# Tuning a minibinder against a Flavobacteriales IPExxxVDY protein

The target is an IPExxxVDY family protein from a Flavobacteriales bacterium, or possibly one domain of it: MKKRFILEPVEEDFRVYAINSHAKGYSLCWKINQQFKIDLERVSEAVVQNSVFVRYNYKSNEGQEFNVITNRSKEGYFIPDHKAVNYFLVVNKKHNQKKLLEELKKNSEILFAFELELEKSKYTERFIFNDT

The starting design is a 93-residue minibinder: SEDDYFLGPPIILNLITKKGRTVYAIARQPKEGPKFILDLYVDDEELFNKVADKTADIFQKIFNKQYRRGKIDLKEMKKEFEKKLLKLLEKVE

Co-folded model of the target and the binder:
Amino acid sequence: MKKRFILEPVEEDFRVYAINSHAKGYSLCWKINQQFKIDLERVSEAVVQNSVFVRYNYKSNEGQEFNVITNRSKEGYFIPDHKAVNYFLVVNKKHNQKKLLEELKKNSEILFAFELELEKSKYTERFIFNDT
Amino acid sequence: SEDDYFLGPPIILNLITKKGRTVYAIARQPKEGPKFILDLYVDDEELFNKVADKTADIFQKIFNKQYRRGKIDLKEMKKEFEKKLLKLLEKVE
Repeated sequence: MKKRFILEPVEEDFRVYAINSHAKGYSLCWKINQQFKIDLERVSEAVVQNSVFVRYNYKSNEGQEFNVITNRSKEGYFIPDHKAVNYFLVVNKKHNQKKLLEELKKNSEILFAFELELEKSKYTERFIFNDT
Repeated sequence: SEDDYFLGPPIILNLITKKGRTVYAIARQPKEGPKFILDLYVDDEELFNKVADKTADIFQKIFNKQYRRGKIDLKEMKKEFEKKLLKLLEKVE
């Protein structure tokens, strides 16, 4: 059996938001669920260089996907360049980034949040989750 | 007829599965880019149907990563492609 594939590059359409919060991941995600009317649930951890990081996921019927990942594990950091960040929120597909950040900042458990600039980051691929 | 227009050496994987099936993949970069042409051969129809699209998805993700960085490292791509394709083949068989 033979097949030829013609592959062109596809730009990633997700955005990453760094979150500083002392809340437990489940508590943070519960409040995020209320704020955005989604249902983040704990899923398979993200693994990077033998380090394991807790992950929560929700995918809407329209295919918009939310992931919350812890930045710190006992072995290290998911993104070592941002050690003060406790969590990352990853949202695929087009959305209003300014409105999302404004909503996050209303959360009393979030000390601060900002959009992570990915275009020069060597860690962009770590935010691409594959549940296979 | 189109093989005269490729940049650099191809990425070639010639793999044998634990059940003895052959998986042969050639990825080539045409001069009119940015793109890759991936040719996949599998000597078993059932295995081919299980893995063909997933193999292309694996390579697509590797290509996207290299393209996002702004450079193509064929040796790095080959190593990652082989590792991930072997992992897929172990799951399927």

The binder's third strand pairs with the target's N-terminal strand, Met1 to Leu7. Its first helix lies along that strand and the following loop, Glu8 to Glu12, then reaches the target's Thr124 and Glu125. Its second helix meets the target's C-terminal tail.

All structures and outcomes here are computed predictions, not measurements. Each variant carries mutations in the binder and is compared with the template, the best design so far.

## 1. Phe63Trp

True or false: Phe63Trp costs the binder some of its hold on the target. False; predicted binding is retained. In the first helix, Phe63 rests on the target's Leu7, Glu8 and Pro9. Tryptophan adds a hydrogen bond to the Leu7 backbone but stops packing on Glu8, apparently an even trade. The template is unchanged.

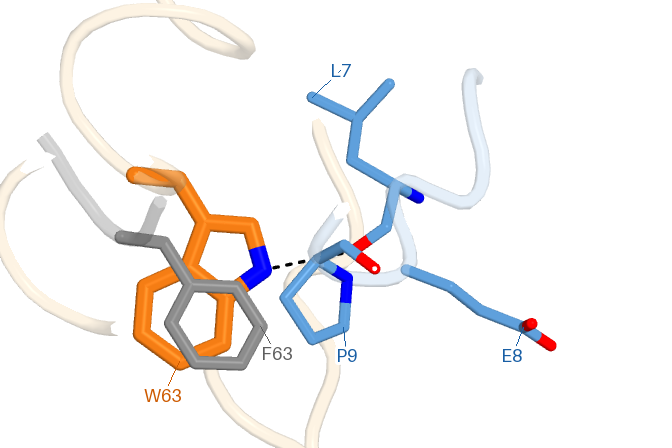
Phe63Trp beside target Leu7, Glu8 and Pro9, with the old side chain gray, the new one orange and the target's residues blue. In every panel, a dashed line is a polar contact in that particular model; some don't hold up in repeat predictions, and the text doesn't count them.

## 2. Arg69Lys

Which binds more strongly, Arg69Lys or the template? Neither; they look equivalent in the prediction. Both side chains are positive and only graze the target's Glu125 from the first helix, so the swap changes little. Arginine stays.

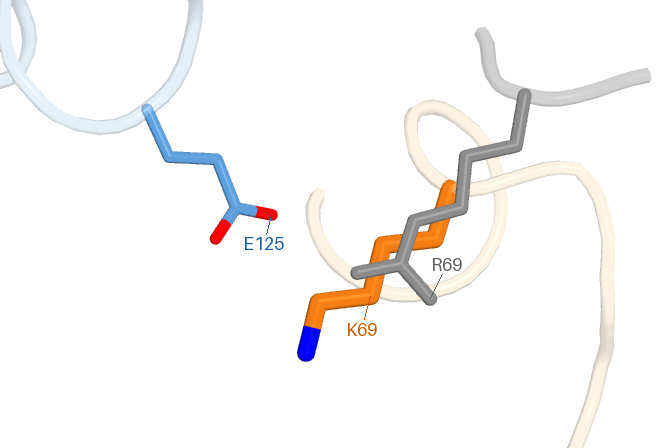
Arg69Lys near target Glu125.

## 3. Arg28Glu and Arg68Glu

Is the variant with Arg28Glu and Arg68Glu a poorer binder? No, it is predicted to be equivalent. Glu28, in the second strand, removes a positive charge near the target's Arg4. Glu68 gives up a salt bridge to the target's Glu12, instead hydrogen bonding to Thr124 and lying against Glu125 and Ile128. Gains and losses may cancel, and neither mutation is kept.

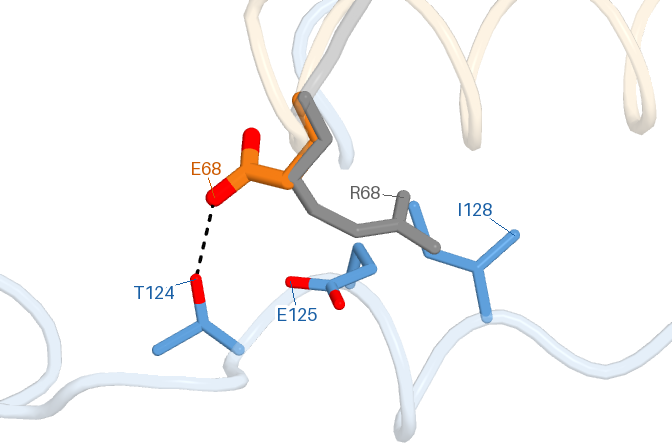
Arg68Glu with target Thr124, Glu125 and Ile128, the old binder laid onto the new pose.

## 4. Gln60Trp

Would passing over Gln60Trp mean missing a better binder? Yes, it is predicted to bind better. Like glutamine, tryptophan hydrogen bonds from the first helix to the backbone of the target's Glu8. Its ring also covers Leu7 and Val10, and that nonpolar contact plausibly helps in this setting. This variant becomes the template.

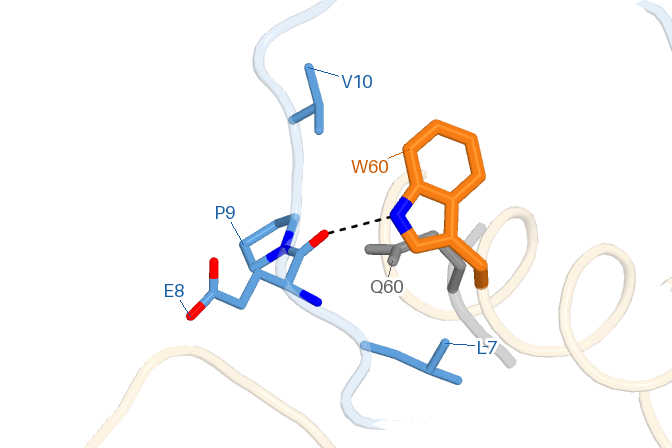
Gln60Trp with target Leu7, Glu8, Pro9 and Val10.

## 5. Ala52Val, Trp60Gln and Phe63Leu

Is the variant with Ala52Val, Trp60Gln and Phe63Leu better, worse or the same? Worse, by prediction. Val52 reaches the target's Lys3 and Phe5, where alanine only brushed Phe5, and Leu63 fits against Leu7, Glu8 and Pro9. Gln60 keeps its hydrogen bond but loses the ring's packing. That may be the cost, though these first-helix changes cannot be separated here. The template stands.

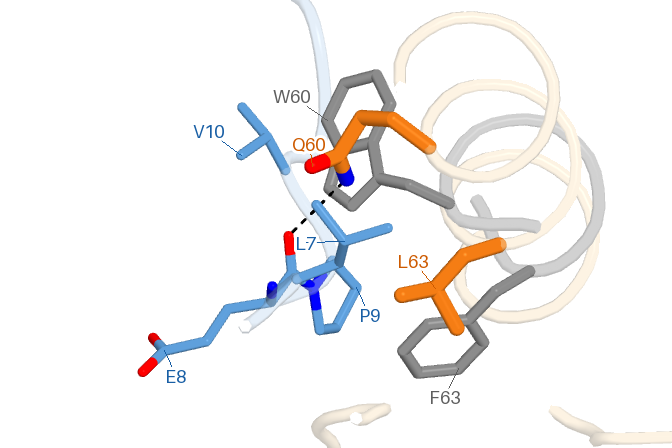
Trp60Gln and Phe63Leu beside target Leu7 to Val10.

## 6. Ala52Val, Phe63Leu and Lys84Leu

True or false: Ala52Val, Phe63Leu and Lys84Leu together outperform the template. True, and by a large predicted margin. Val52 again meets the target's Lys3 and Phe5, while Leu63 lies on Leu7 and Pro9. In the second helix, Lys84 hardly reached the target's tail, but leucine settles against Asn130 and Thr132.

Elsewhere, binder Ile58 gains a backbone hydrogen bond to Asn130, Lys61 packs against that same residue, and Asn64 bonds to the target's Glu12. A better-seated tail is a plausible explanation, although no mutation can take sole credit. All three join Trp60 in the new template.

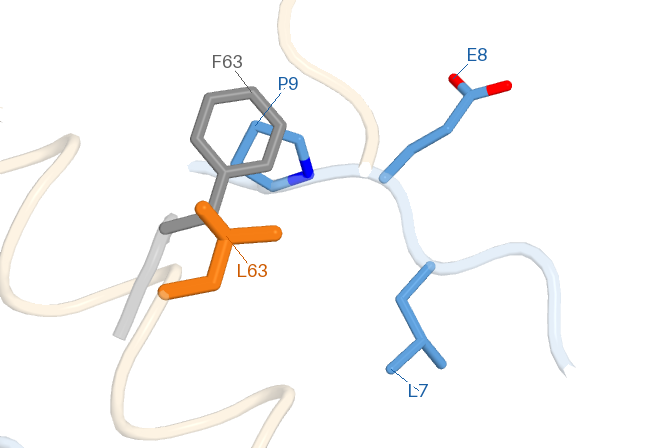
Phe63Leu with target Leu7, Glu8 and Pro9.

## 7. Lys35Gln, Tyr41His and Asp53Phe

True or false: Lys35Gln, Tyr41His and Asp53Phe together weaken binding. True; the predicted loss is large. In the loop before the pairing strand, Gln35 trades contact with the target's Glu8 for a backbone bond to Leu7. His41 packs on the target's Lys2, and Phe53 exchanges a salt bridge with Lys3 for contact with Phe5. The pose shifts, perhaps partly because that charge pair is gone. The template stays.

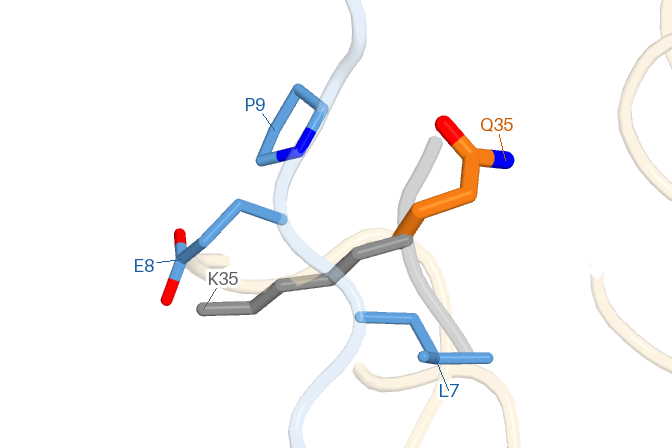
Lys35Gln with target Leu7, Glu8 and Pro9, the old binder laid onto the new pose.

## 8. Leu38Asn, Glu45Ala and Lys54Asp

Which binds more strongly, the template or a variant with Leu38Asn, Glu45Ala and Lys54Asp? The template is predicted to, by far, and the variant cannot be placed reliably. In the template, Leu38 pairs with the target's Phe5 and covers both Phe5 and Leu7, a greasy patch ill suited to asparagine. Glu45 touches the target's Met1, and Lys54 bonds to the backbone of Asp131, whose charge could repel an aspartate. Any of the three could contribute.

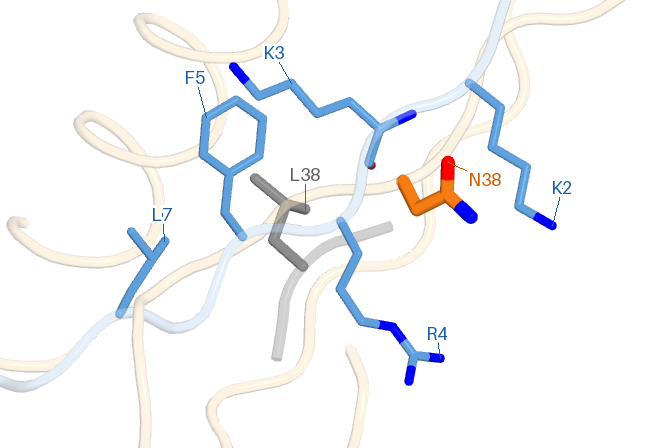
Leu38Asn with target Lys2 to Phe5 and Leu7, the variant laid onto the template's pose.

## 9. Glu2Pro and Leu84Ala

Is the variant with Glu2Pro and Leu84Ala a poorer binder? Yes, the prediction is poorer. Binder position 2 has no lasting target contact either way. Alanine at 84 only skims the target's Thr132, where leucine covered both it and Asn130, so lost tail packing is the likelier cause. Leu84 stays.

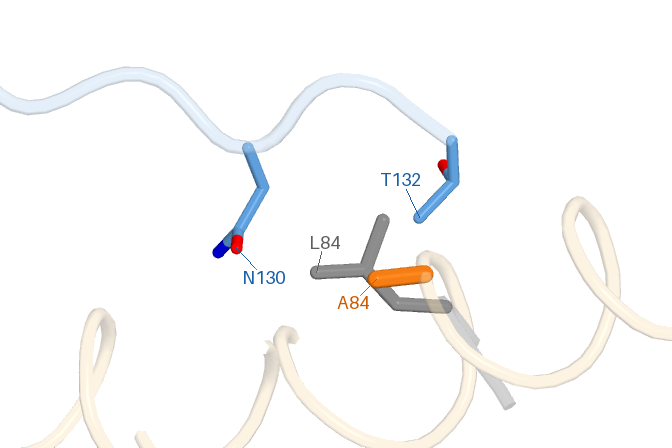
Leu84Ala with target Asn130 and Thr132.

## 10. Asn64Tyr

Would passing over Asn64Tyr mean missing a better binder? No; predicted binding falls steeply, and no dependable pose emerges. From the first helix, Asn64 hydrogen bonds to the target's Val10 backbone and to Glu12. A bulky tyrosine probably cannot reproduce those short links to the loop. Asparagine stays.

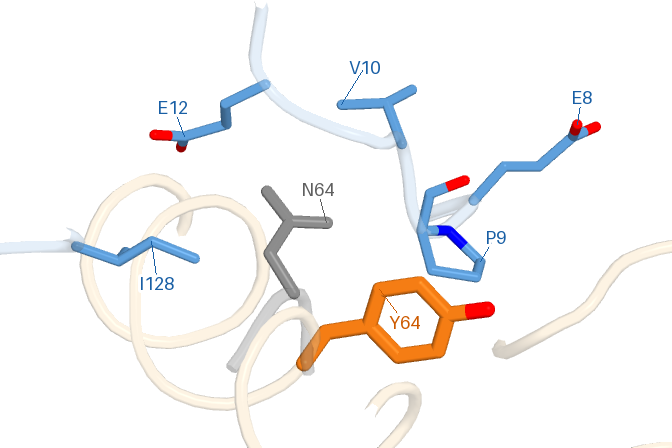
Asn64Tyr with target Glu8 to Val10, Glu12 and Ile128, the variant laid onto the template's pose.

## 11. Ile37Asp and Asp57His

Is the variant with Ile37Asp and Asp57His better, worse or the same? Much worse, as modelled. Asp37 keeps isoleucine's contact with the target's Arg4 and adds a salt bridge, while His57 loses a faint touch on Asn130. The hydrogen bonds from binder Ile58 and Asn64 to target Asn130 and Glu12 also disappear. Aspartate is a poor strand former, which might outweigh the new charge pair. Neither mutation is kept.

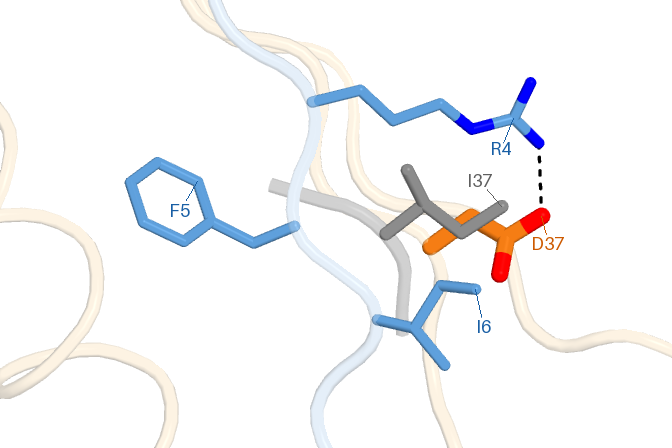
Ile37Asp with target Arg4, Phe5 and Ile6.

## 12. Glu2Tyr and Lys61Leu

True or false: Glu2Tyr with Lys61Leu outperforms the template. False; it is predicted to fall far short. Position 2 again makes no stable contact. In the first helix, Lys61 bonds to the target's Phe129 backbone and leans on Asn130. Leucine has no side-chain donor and lies against Glu125 and Ile128 instead. Binder Ile58 loses its bond to Asn130 too, suggesting a loosened tail. The template holds.

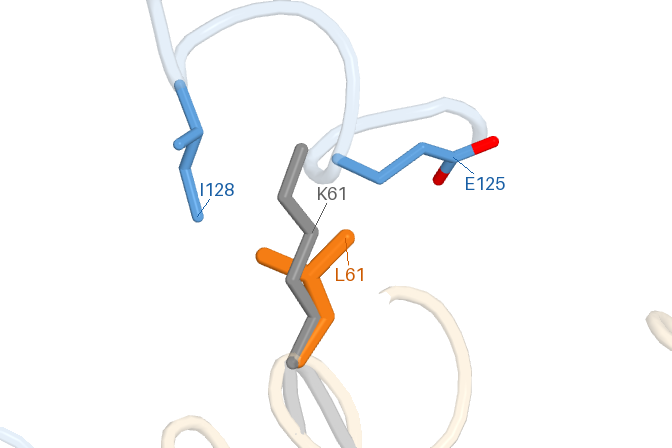
Lys61Leu with target Glu125 and Ile128, the old binder laid onto the new pose.

## 13. Lys65Met

True or false: Lys65Met costs the binder some binding. True, a great deal in the prediction. Lys65 donates hydrogen bonds to the backbone of the target's Glu125 and Ile128, where a helix gives way to the tail. Methionine is similarly long but lacks the amine, and sits on Phe14 and Thr124. Neighboring links to the target's Asn130 and Glu12 vanish, so lysine seems to help organize this region. It stays.

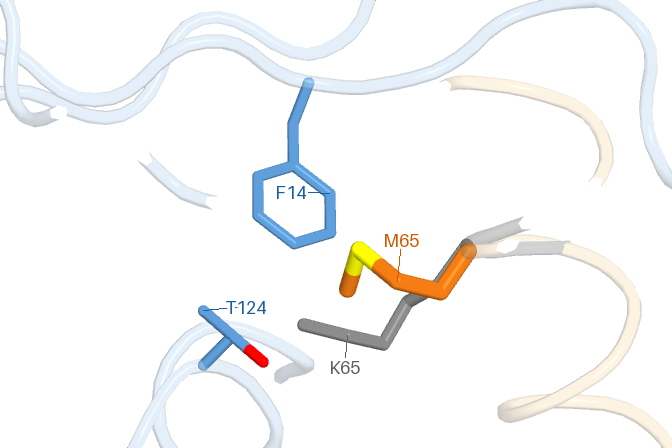
Lys65Met with target Phe14 and Thr124, the old binder laid onto the new pose.

## 14. Val42Ile, Arg68Leu and Leu84Glu

Which binds more strongly, the template or a variant with Val42Ile, Arg68Leu and Leu84Glu? The template, by a wide predicted margin. Ile42 preserves the backbone bond to the target's Met1. Leu68 loses arginine's hydrogen bond to Thr124 and its reach to Phe14 and Ile128, while Glu84 replaces tail packing with a hydrogen bond to Thr132. Glutamate was tolerated at 68 earlier, alongside Arg28Glu, so arginine itself may not be essential. The blame cannot be assigned to one mutation.

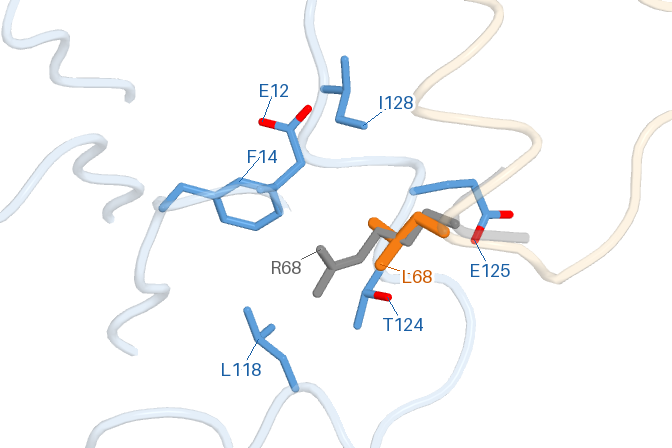
Arg68Leu with target Glu12, Phe14, Leu118, Thr124, Glu125 and Ile128.

## 15. Leu38Ile, Leu40Asp and Ile58Gln

Is the variant with Leu38Ile, Leu40Asp and Ile58Gln a poorer binder? Yes, far poorer in the prediction, with no trustworthy pose. In the template, Leu38 and Leu40 pair with the target's Phe5 and Lys3, and Ile58 bonds to Asn130. These hydrogen bonds use the binder's backbone, but replacing two nonpolar side chains with polar ones may disturb the packing that positions it. The template stays.

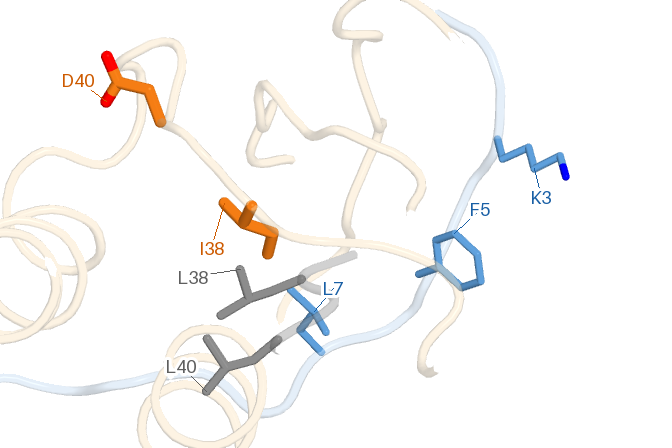
Leu38Ile and Leu40Asp with target Lys3, Phe5 and Leu7.

## 16. Phe36Glu and Leu88Tyr

Would passing over Phe36Glu with Leu88Tyr mean missing a better binder? No; predicted binding drops sharply and the pose becomes uncertain. Phe36 begins the strand pairing opposite the target's Leu7, and Leu88, in the second helix, supports the target's Thr132. A charge at the first site or extra bulk at the second could be disruptive. Both are left behind.

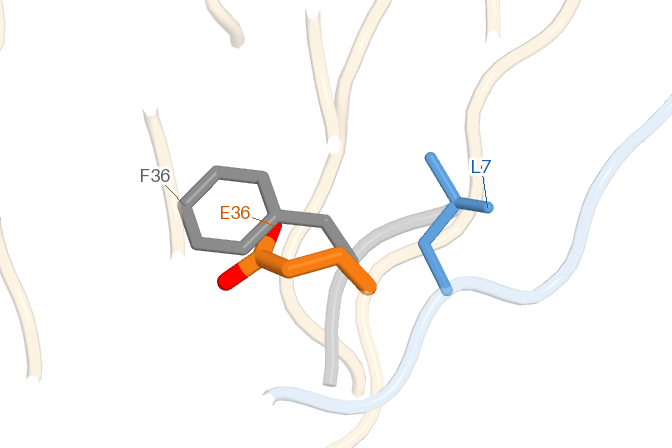
Phe36Glu with target Leu7, the variant laid onto the template's pose.

## 17. Lys35Leu and Asp39Trp

Is the variant with Lys35Leu and Asp39Trp better, worse or the same? It is predicted to be much worse. Leu35 touches the target's Pro9 instead of Glu8. On the pairing strand, Trp39 still lies against the target's Arg4 but cannot make aspartate's salt bridge. The pose moves, possibly reflecting the loss of complementary charges. The template is unchanged.

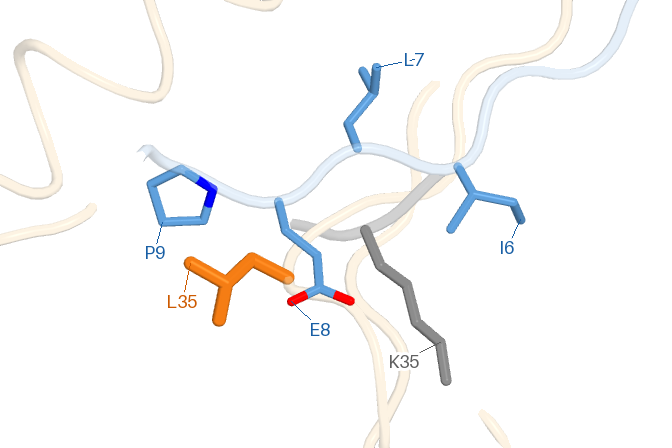
Lys35Leu with target Ile6 to Pro9.

## 18. Leu38Phe, Val42Ala and Arg69His

True or false: Leu38Phe, Val42Ala and Arg69His together outperform the template. False; they are predicted to underperform. Phe38 keeps leucine's contacts with the target's Phe5 and Leu7, Ala42 still pairs with Met1, and His69 adds a hydrogen bond to Glu125. Binder Pro34 and Asn64 lose links to the target's Pro9 and Glu12, but contacts at the mutated sites do not explain the decline. None is carried forward.

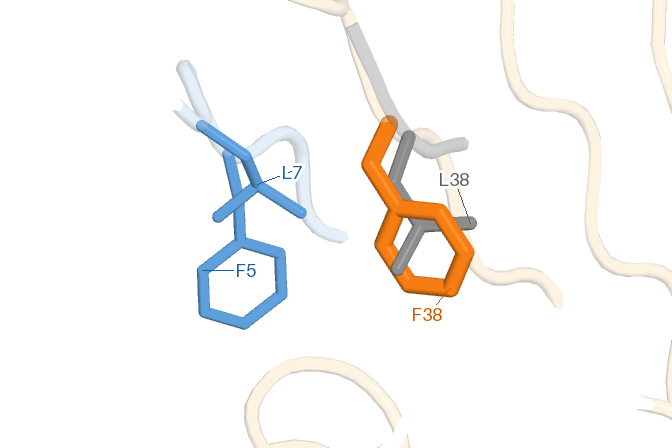
Leu38Phe with target Phe5 and Leu7.

## 19. Trp60Gln and Arg69Lys

True or false: Trp60Gln with Arg69Lys costs the binder some binding. False; it gains predicted binding. Gln60 gives up packing on the target's Leu7 and Val10 but keeps the bond to the Glu8 backbone. Lys69 rests on Glu125, as arginine did. Binder Leu63 now reaches the target's Glu8, and Asn64 packs on Val10 and Glu12.

Tryptophan helped earlier, so its value may depend on its surroundings: with Leu63 and Leu84 both present, glutamine may let the helix sit closer to the loop. Lys69 could also contribute, despite making no difference before. Both mutations are kept.

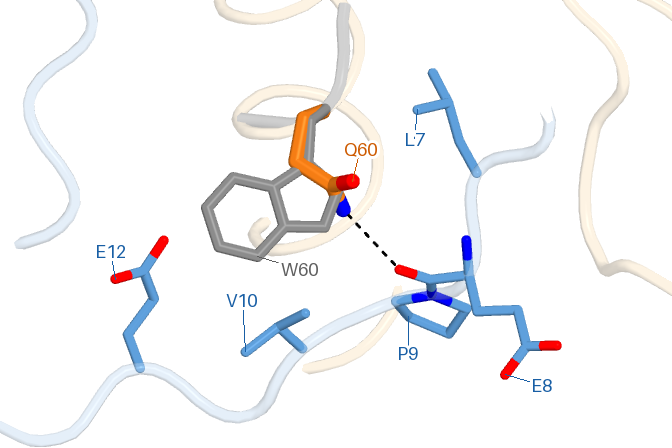
Trp60Gln with target Leu7 to Val10 and Glu12.

## What this target wants

That last variant is the best overall, with a confidently modelled interface and far better predicted binding than the start. It carries Ala52Val, Phe63Leu, Arg69Lys and Lys84Leu: SEDDYFLGPPIILNLITKKGRTVYAIARQPKEGPKFILDLYVDDEELFNKVVDKTADIFQKILNKQYRKGKIDLKEMKKEFEKLLLKLLEKVE

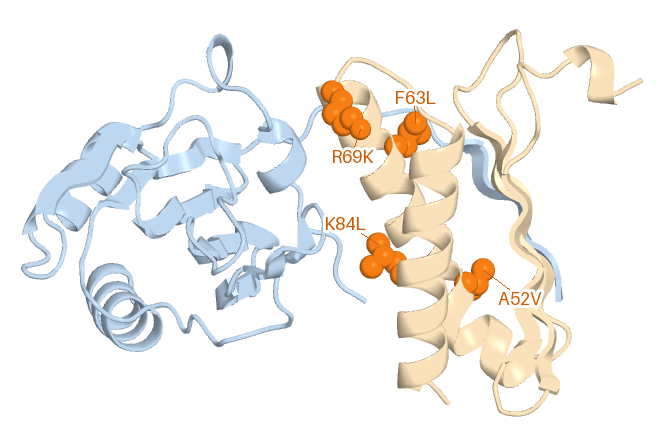
The final complex, with the target pale blue, the binder pale orange and side chains that differ from the start as orange spheres.

The predictions favor a binder strand that pairs with the target's Met1, Lys3, Phe5 and Leu7 through positions 42, 40, 38 and 36. Nonpolar side chains back it up: binder Leu38, Phe48, Val52, Phe59 and Leu63 cover the target's strand and Pro9. Binder Asp39 and Asp53 supply negative partners for the target's Arg4 and Lys3.

Along the target's loop, they favor hydrogen-bond donors, a compact asparagine at binder position 64 and glutamine at 60, where tryptophan also served. At the target's tail, they favor lysines at binder positions 61 and 65, with leucines at 84 and 88 against Thr132.

The clearest things to avoid, each tested alone, are a bulky ring at 64 and loss of the amine at 65. Combined mutations also argue against polar replacements for the strand's nonpolar residues, removing either aspartate, and shrinking or charging position 84. An added salt bridge or hydrogen bond is no guarantee of a predicted gain when existing links to the loop and tail are lost.